Target, a RidA family protein from Alphaproteobacteria: MSDHRQINPPGFEGYVDDWQMSPGLVANGFLFLTGMTGHFADKPGAPPTPEDQARIAFERVAAVLEEAGCGWSDVVEMTSYHVDIHETLPSFRTVRARVVTQPFPAWTAIGVAALATPGVMHEVRVVARVPDTAPYDHARDV

Starting binder, a 75-residue minibinder: MRRKFDSVEDLTPEERQELAEAGRALERYLVEAAGGRASEETIRLILRFEFRMYVAARGGSPAAFEEIFAETFDQ

Modelled complex:
């Protein structure tokens, strides 16, 4: 019996329906998020700036965290992927510094040649510890 | 507009036109950005995903998305 719980905020149906991915998945007291990007929410036909993409990506991470009952202080690990990292990382760090809270997560930032959607410059994946982790005591009833 | 909608019939003609135009603009951008290096099938998969997020952010339900997507791209 799986003890996994899918976290799917309103508006995130495309992760499940189109890409067979969970926006978040709870397993063994941890929330695993799919990588979030800041694509074309406001200006179709022109991607947001890398800085605005970072902001949007973090807003999407926050939506999944909130749906799971988590906050930024529950995030224990962050991996971020950057196209043109030497040019794009500084503004990403500035945006990130405004959302992460103590205790800060472990963080790896990686430069990549491309991300799945053309024009996307950042992708952020986090793991969080779910508060009150007893929700899968049900797995022991199997 | 920020209200929820479950069908394109809940939108004004102008709102409906704006969503369709946004979808077509997104498609043109994706095709250009891919630079001929992605198949039509790959572009459509990405387009569907991105446009769904766009419609949802504007209050569209999954059902409304399917209507506007078909109306815009399936002719």
């Amino acid at each position: 019996m799986s003890d996994h719980r899918q976290i799917n905020p309103p508006g995130f149906e495309g992760y499940v329906d189109d890409w067979q991915m969970s926006p978040g998945l709870v397993a063994n007291g941890f929330l695993f998020l799919t990588g979030m990007t800041g694509h074309f929410a406001d200006k179709p036909g022109a991607p947001p700036t890398p800085e605005d993409q970072a902001r949007i990506a973090f807003e999407r991470v926050a939506a999944v965290l909130e749906e799971a009952g988590c906050g930024w202080s529950d995030v224990v690990e962050m991996t971020s992927y950057h196209v043109d990292i030497h040019e794009t990382l500084p503004s990403f760090r500035t945006v990130r510094a405004r959302v992460v809270t103590q205790p800060f997560p472990a963080w790896t930032a990686i430069g990549v040649a491309a991300l799945a959607t053309p024009g996307v410059m950042h992708e952020v994946r986090v793991v969080a510890r779910v508060p009150d982790t007893a929700p899968y005591d049900h797995a022991r009833d199997v | 507009m920020r209200r929820k909608f479950d069908s394109v019939e809940d939108l004004t003609p102008e709102e409906r036109q704006e969503l369709a135009e946004a979808g077509r603009a997104l498609e043109r951008y994706l095709v250009e950005a891919a630079g001929g290096r992605a198949s039509e099938e790959t572009i459509r998969l990405i387009l569907r995903f991105e446009f769904r997020m766009y419609v949802a952010a504007r209050g569209g339900s999954p059902a409304a998305f399917e209507e506007i997507f078909a109306e815009t791209f399936d002719q």

The site was a patch of loops and short helices on the target. The binder's first helix lay along the target's loop residues Phe40, Pro44, Gly45, Pro47 and Pro118. Its second helix reached the target's His39 and a surface formed by Glu13, Gly14, Tyr15, Asp18, Trp19 and Arg60. Every structure and every effect on binding described here was computed, not measured.

## Variant 1: positions 29 and 33

Mutating the binder's tyrosine 29 to lysine and alanine 33 to arginine lowered predicted affinity. In the first helix, Tyr29 had rested against the target's Phe40, Gly45 and Pro47, and Ala33 against Pro118. The variant could not be placed reliably, so its contacts were unknown. Long, charged side chains may have been poor partners for these nonpolar loops.

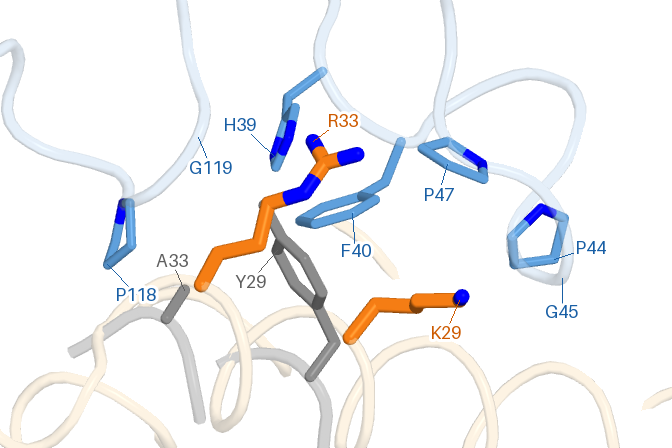
Tyrosine 29 to lysine and alanine 33 to arginine near the target's Phe40, Pro47 and Pro118, with old side chains gray, new ones orange and target residues blue. Here and below, any dashes link polar atoms that lie close in one sampled model; the text goes by what most predictions agree on, which may be fewer bonds.

## Variant 2: positions 22 and 62

Changing alanine 22 to phenylalanine and proline 62 to asparagine left predicted binding about the same. Phe22 kept alanine's contact with the target's Pro44 and added Phe40 and Lys43. Asn62, in the third helix, stayed against the target's Glu13 and hydrogen-bonded to Asp17. Losses elsewhere, including the contact of the binder's Met53 with the target's Arg60, may have offset these gains.

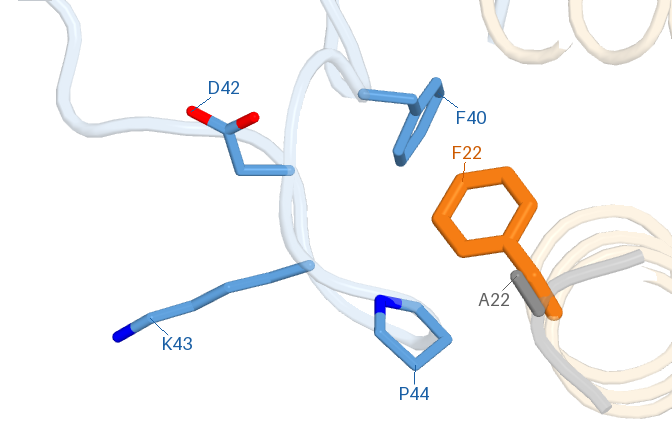
Alanine 22 to phenylalanine beside the target's Phe40, Lys43 and Pro44.

## Variant 3: positions 30 and 50

With leucine 30 mutated to glutamine and glutamate 50 to arginine, the binder was predicted to bind more weakly. Leu30 had only grazed the target, whereas Glu50, in the second helix, had hydrogen-bonded to the target's His39 and lain against Phe40. No dependable pose emerged. Reversing the charge at 50 was a plausible cause, although the polar glutamine could also have contributed.

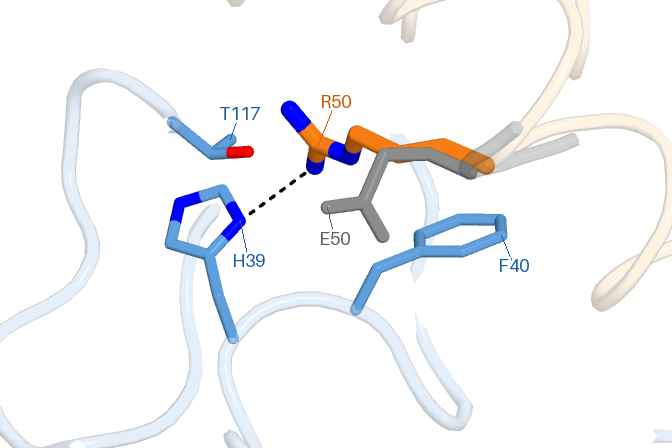
Glutamate 50 to arginine near the target's His39, Phe40 and Thr117.

## Variant 4: position 22

Alanine 22 to valine made little difference to predicted affinity. Valine touched the target's Pro44 just as alanine had, so the extra bulk found no new partner. The starting design remained the running best.

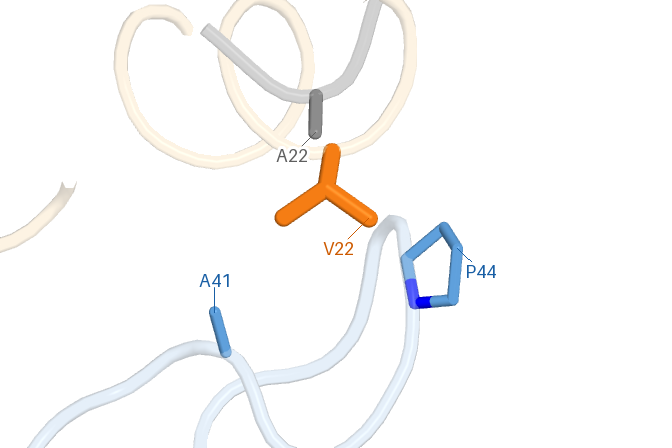
Alanine 22 to valine beside the target's Ala41 and Pro44.

## Variant 5: position 1

Methionine 1 to serine was predicted to improve binding, and the variant became the running best. Neither residue, at the binder's N-terminus, made lasting contact with the target, so the contacts did not explain the gain.

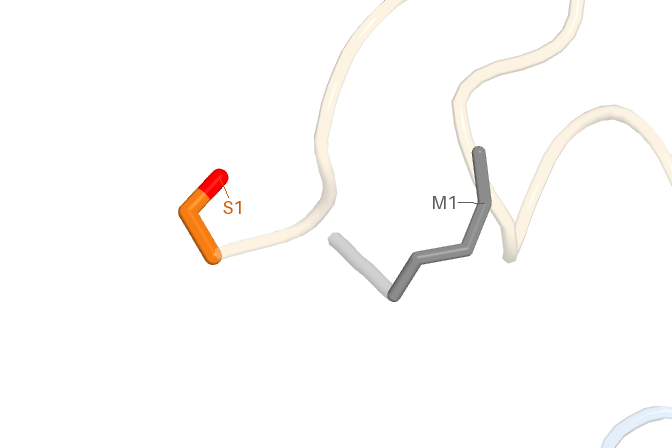
Methionine 1 to serine, with the old binder laid onto the new pose and no target residue close enough to draw.

## Variant 6: positions 18 and 29

Predicted affinity rose when glutamate 18 became aspartate and tyrosine 29 became phenylalanine. The binder's Glu18 had made no stable contact, but the shorter aspartate met the target's Pro44. In the running best, Tyr29 had touched the target's His39, Phe40 and Pro47; Phe29 kept His39 and moved to Pro48 and Gly119.

The pose shifted, bringing the binder's Glu21, Ala25 and Leu26 against the target's Pro44, Gly45 and His39, respectively. Some contacts were lost, including the salt bridge from the binder's Arg48 to the target's Asp18. A ring without a hydroxyl may have let the first helix settle better along the loops, though neither mutation was tested alone. Both were carried forward.

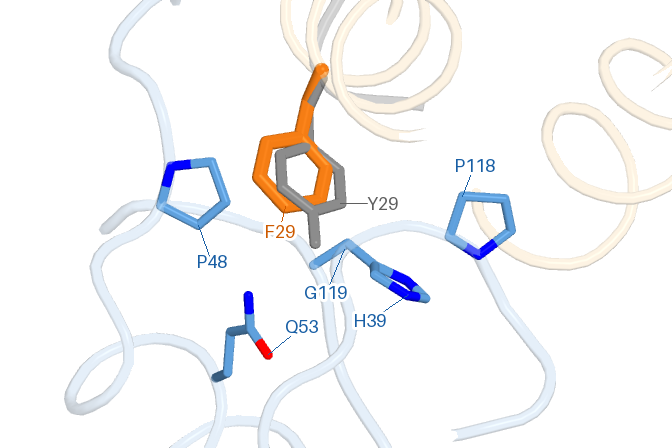
Tyrosine 29 to phenylalanine among the target's His39, Pro48 and Gly119, with the old binder laid onto the new pose.

## Variant 7: positions 30 and 49

Leucine 30 to phenylalanine, together with phenylalanine 49 to glutamine, was predicted to impair binding. Phe30 reached the target's His39 and Thr117, more contact than leucine had made. In the second helix, Phe49 had covered the target's Gly14, Tyr15 and Trp19; glutamine kept Tyr15 and hydrogen-bonded to Trp19 but lost Gly14. The binder's Asp18, Glu21 and Ala25 also lost their new loop contacts. A hydrogen bond may have been poor compensation for aromatic packing, or the ring at 30 may have displaced the first helix.

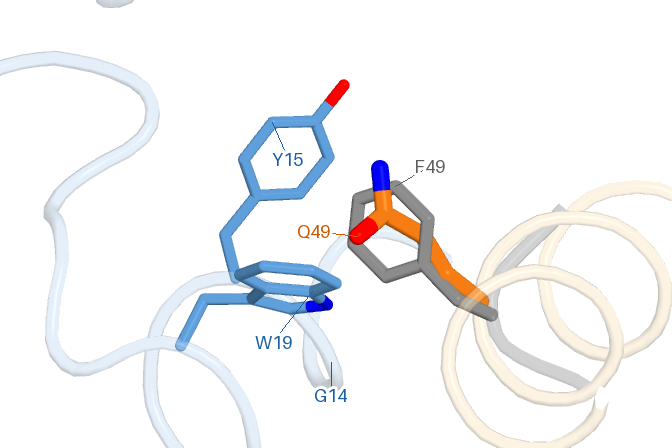
Phenylalanine 49 to glutamine against the target's Gly14, Tyr15 and Trp19.

## Variant 8: positions 30 and 42

The variant carrying leucine 30 to isoleucine and threonine 42 to glutamate was predicted to bind more tightly. Where leucine had brushed the target's Thr117 and Pro118, isoleucine sat against His39, and the binder's Arg52 gained a contact with the target's Glu13. Position 42, in the second helix, had no consistent target partner before or after. Isoleucine's branched shape may have filled the space without crowding it, but an indirect effect of Glu42 could not be excluded. Both mutations entered the running best.

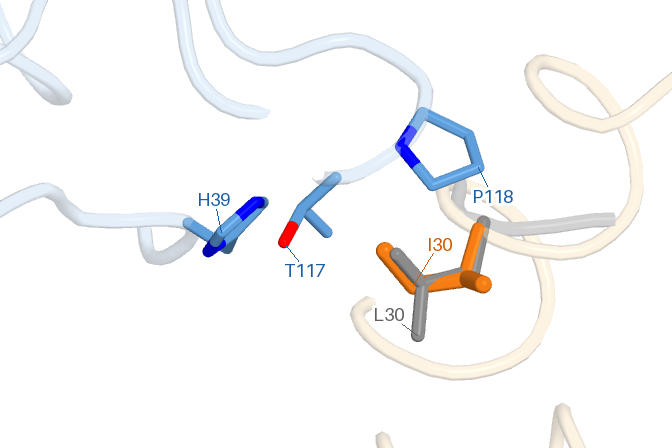
Leucine 30 to isoleucine near the target's His39, Thr117 and Pro118.

## Variant 9: position 17

Predicted affinity held steady with glutamine 17 mutated to arginine. Neither side chain engaged the target from this first-helix position, so the added charge apparently had nothing to act on, and it was not kept.

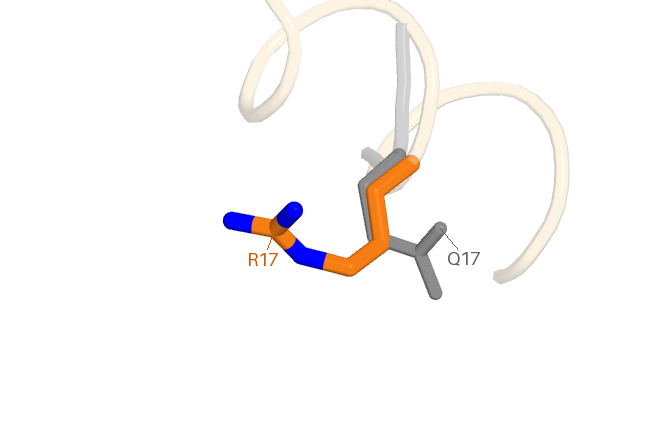
Glutamine 17 to arginine, with no target residue close enough to draw.

## Variant 10: positions 38 and 45

Alanine 38 to leucine and leucine 45 to asparagine had no clear effect on predicted binding. From the loop between the binder's first two helices, Leu38 reached the target's Pro118, which alanine had not. Leu45 had already lost its original contact with the target's Trp19, and asparagine made none. The running best was unchanged.

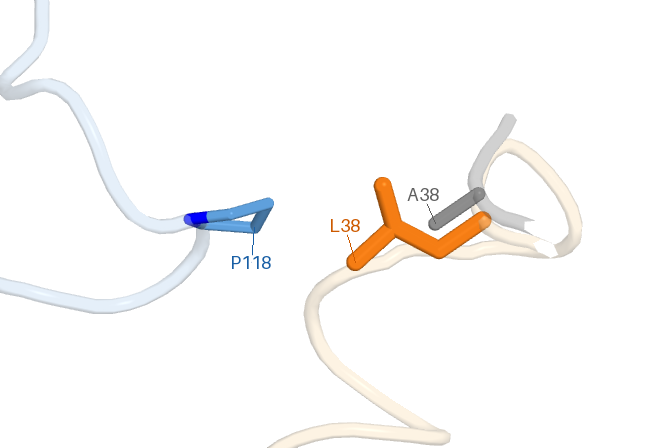
Alanine 38 to leucine beside the target's Pro118.

## Variant 11: positions 33 and 53

Predicted affinity fell sharply on mutating alanine 33 to methionine and methionine 53 to tryptophan. Both kept their target partners: Pro118 for position 33, and Phe12, Tyr15 and Arg60 for position 53 in the second helix. The pose shifted, however, and the binder's Asp18, Glu21 and Ala25 lost their contacts with the target's Pro44 and Gly45. One or both larger side chains had probably outgrown the available space.

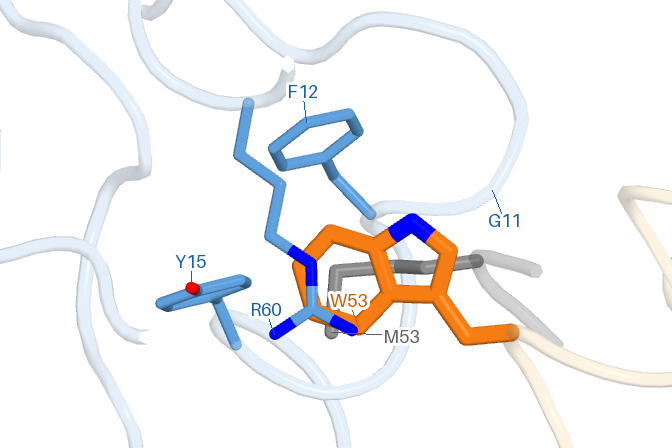
Methionine 53 to tryptophan among the target's Phe12, Tyr15 and Arg60.

## Variant 12: position 38

On its own, alanine 38 to leucine left predicted affinity essentially unchanged and was not kept. Leucine again gained a contact with the target's Pro118, to no evident benefit. This suggested that the asparagine at 45 in variant 10 had also been roughly neutral.

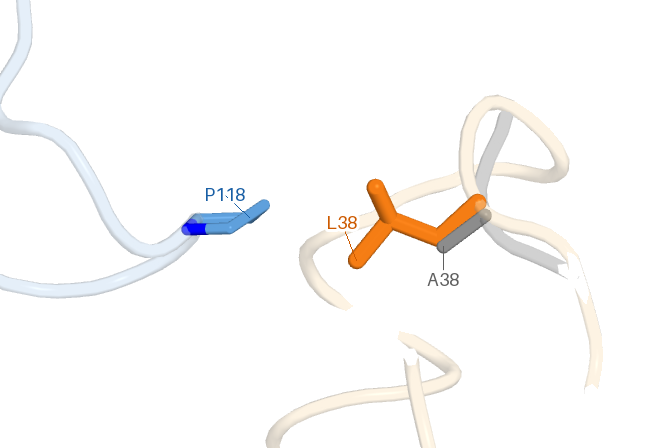
Alanine 38 to leucine as a single mutation, next to the target's Pro118.

## Variant 13: positions 26 and 29

Leucine 26 to isoleucine with phenylalanine 29 to valine was predicted to bind much more weakly. Leu26 had lain against the target's His39 and Phe40, but isoleucine touched Pro44 instead. Val29 exchanged the ring's target partners, His39, Pro48 and Gly119, for Phe40 and Pro47. The pose moved, and the binder's Asp18, Glu21 and Ala25 lost their previous contacts. Valine was probably too short to replace the ring, and isoleucine's different branching may have added to the loss.

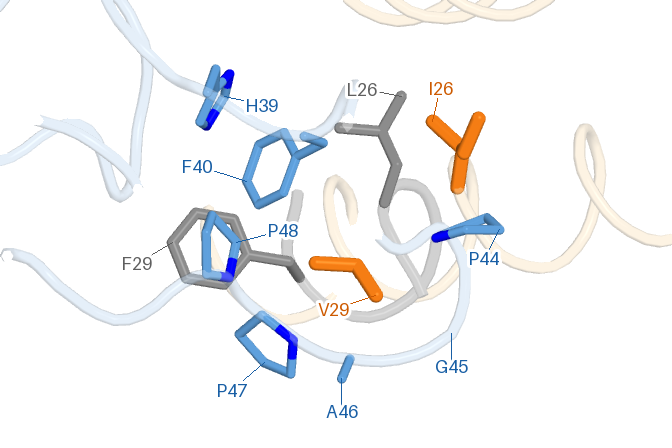
Leucine 26 to isoleucine and phenylalanine 29 to valine along the target's His39, Phe40, Pro44, Pro47 and Pro48.

## Variant 14: position 9

Glutamate 9 to aspartate was neutral for predicted binding and was not adopted. It preserved the charge in a binder loop where neither residue held a target contact.

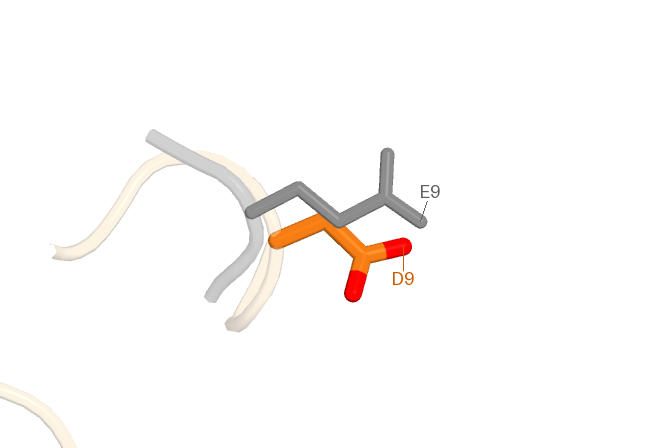
Glutamate 9 to aspartate, with no target residue close enough to draw.

## Variant 15: positions 29 and 52

Returning phenylalanine 29 to tyrosine while mutating arginine 52 to lysine was predicted to impair binding severely. Tyr29 kept the target's His39 and Pro48, added Pro47 and hydrogen-bonded to the Gly119 backbone. However, the binder's Arg28 lost its hydrogen bond to the target's Gly45 backbone, and the binder's Asp18 and Leu26 also lost contacts. In the second helix, Arg52 had lain against the target's Gly11 and Glu13, whereas lysine held neither. Arginine's broad, flat end may have mattered beyond its charge, and the hydroxyl at 29 may have unsettled the first helix.

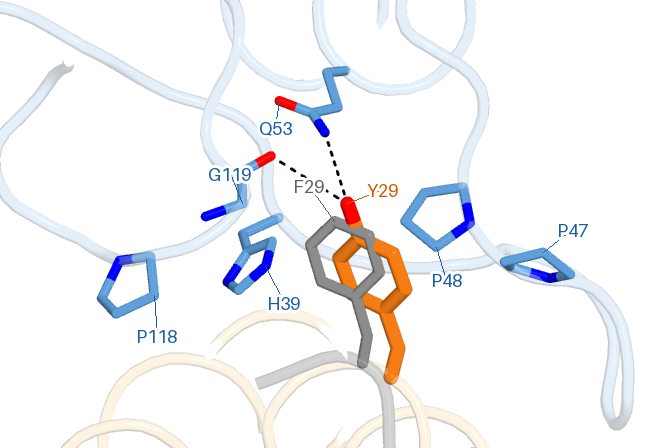
Phenylalanine 29 to tyrosine among the target's His39, Pro47, Pro48 and Gly119.

## Variant 16: positions 18 and 53

Reverting aspartate 18 to glutamate and changing methionine 53 to phenylalanine caused a large fall in predicted affinity. The binder's Glu18 lost the contact with the target's Pro44. Phe53 kept methionine's target partners, Phe12, Tyr15 and Arg60, and added Gly11, but the pose shifted and the binder's Glu21, Ala25 and Leu26 lost contacts. As with tryptophan, a rigid ring may have fitted less well than flexible methionine, although neither ring was tested alone.

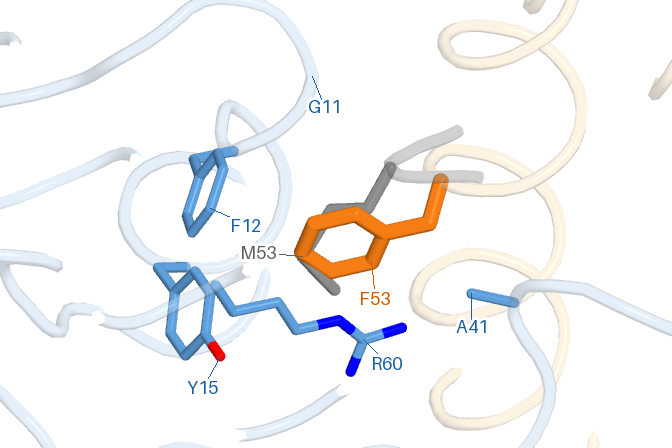
Methionine 53 to phenylalanine among the target's Gly11, Phe12, Tyr15 and Arg60.

## The overall best design

Variant 8 was the best overall. It carried methionine 1 to serine, glutamate 18 to aspartate, tyrosine 29 to phenylalanine, leucine 30 to isoleucine and threonine 42 to glutamate. It was predicted to bind far more tightly than the starting design, with a confidently modelled interface.

Final sequence: SRRKFDSVEDLTPEERQDLAEAGRALERFIVEAAGGRASEEEIRLILRFEFRMYVAARGGSPAAFEEIFAETFDQ

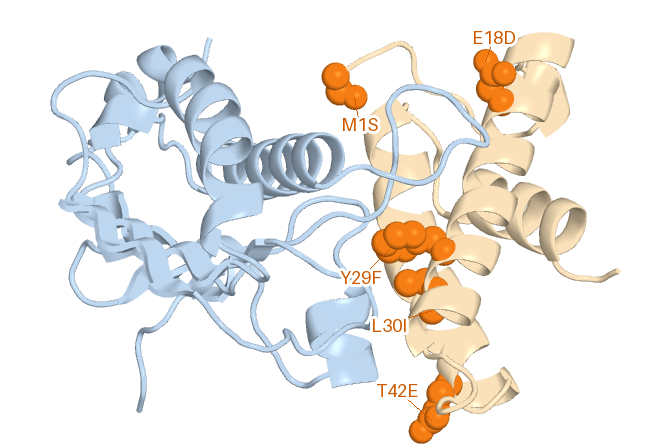
The whole final complex, with the target pale blue, the binder pale orange and the side chains that differ from the start as orange spheres.

On the binder's first helix, the predictions favored nonpolar side chains around the target's His39: leucine at 26, phenylalanine at 29 and isoleucine at 30. They also favored a pose with the binder's Asp18, Glu21, Ala25 and Arg28 along the target's Pro44 and Gly45, and small Ala33 against Pro118. On the second helix, they favored an aromatic residue at 49 against the target's Tyr15 and Trp19, glutamate at 50 pairing with His39 and Arg60, arginine at 52 beside Glu13, and flexible methionine at 53. The binder's Phe51 and Tyr54, never varied, completed the packing around the target's Phe40.

The changes to avoid, all inferred from paired mutations, were charged or small residues at 29, long ones at 33, polar ones at 30 or 49, charge reversal at 50, lysine at 52 and rings at 53. Extra contacts at 22 or 38 brought no predicted gain, and a new contact or hydrogen bond counted for little when the first helix lost its seat on the target's loops.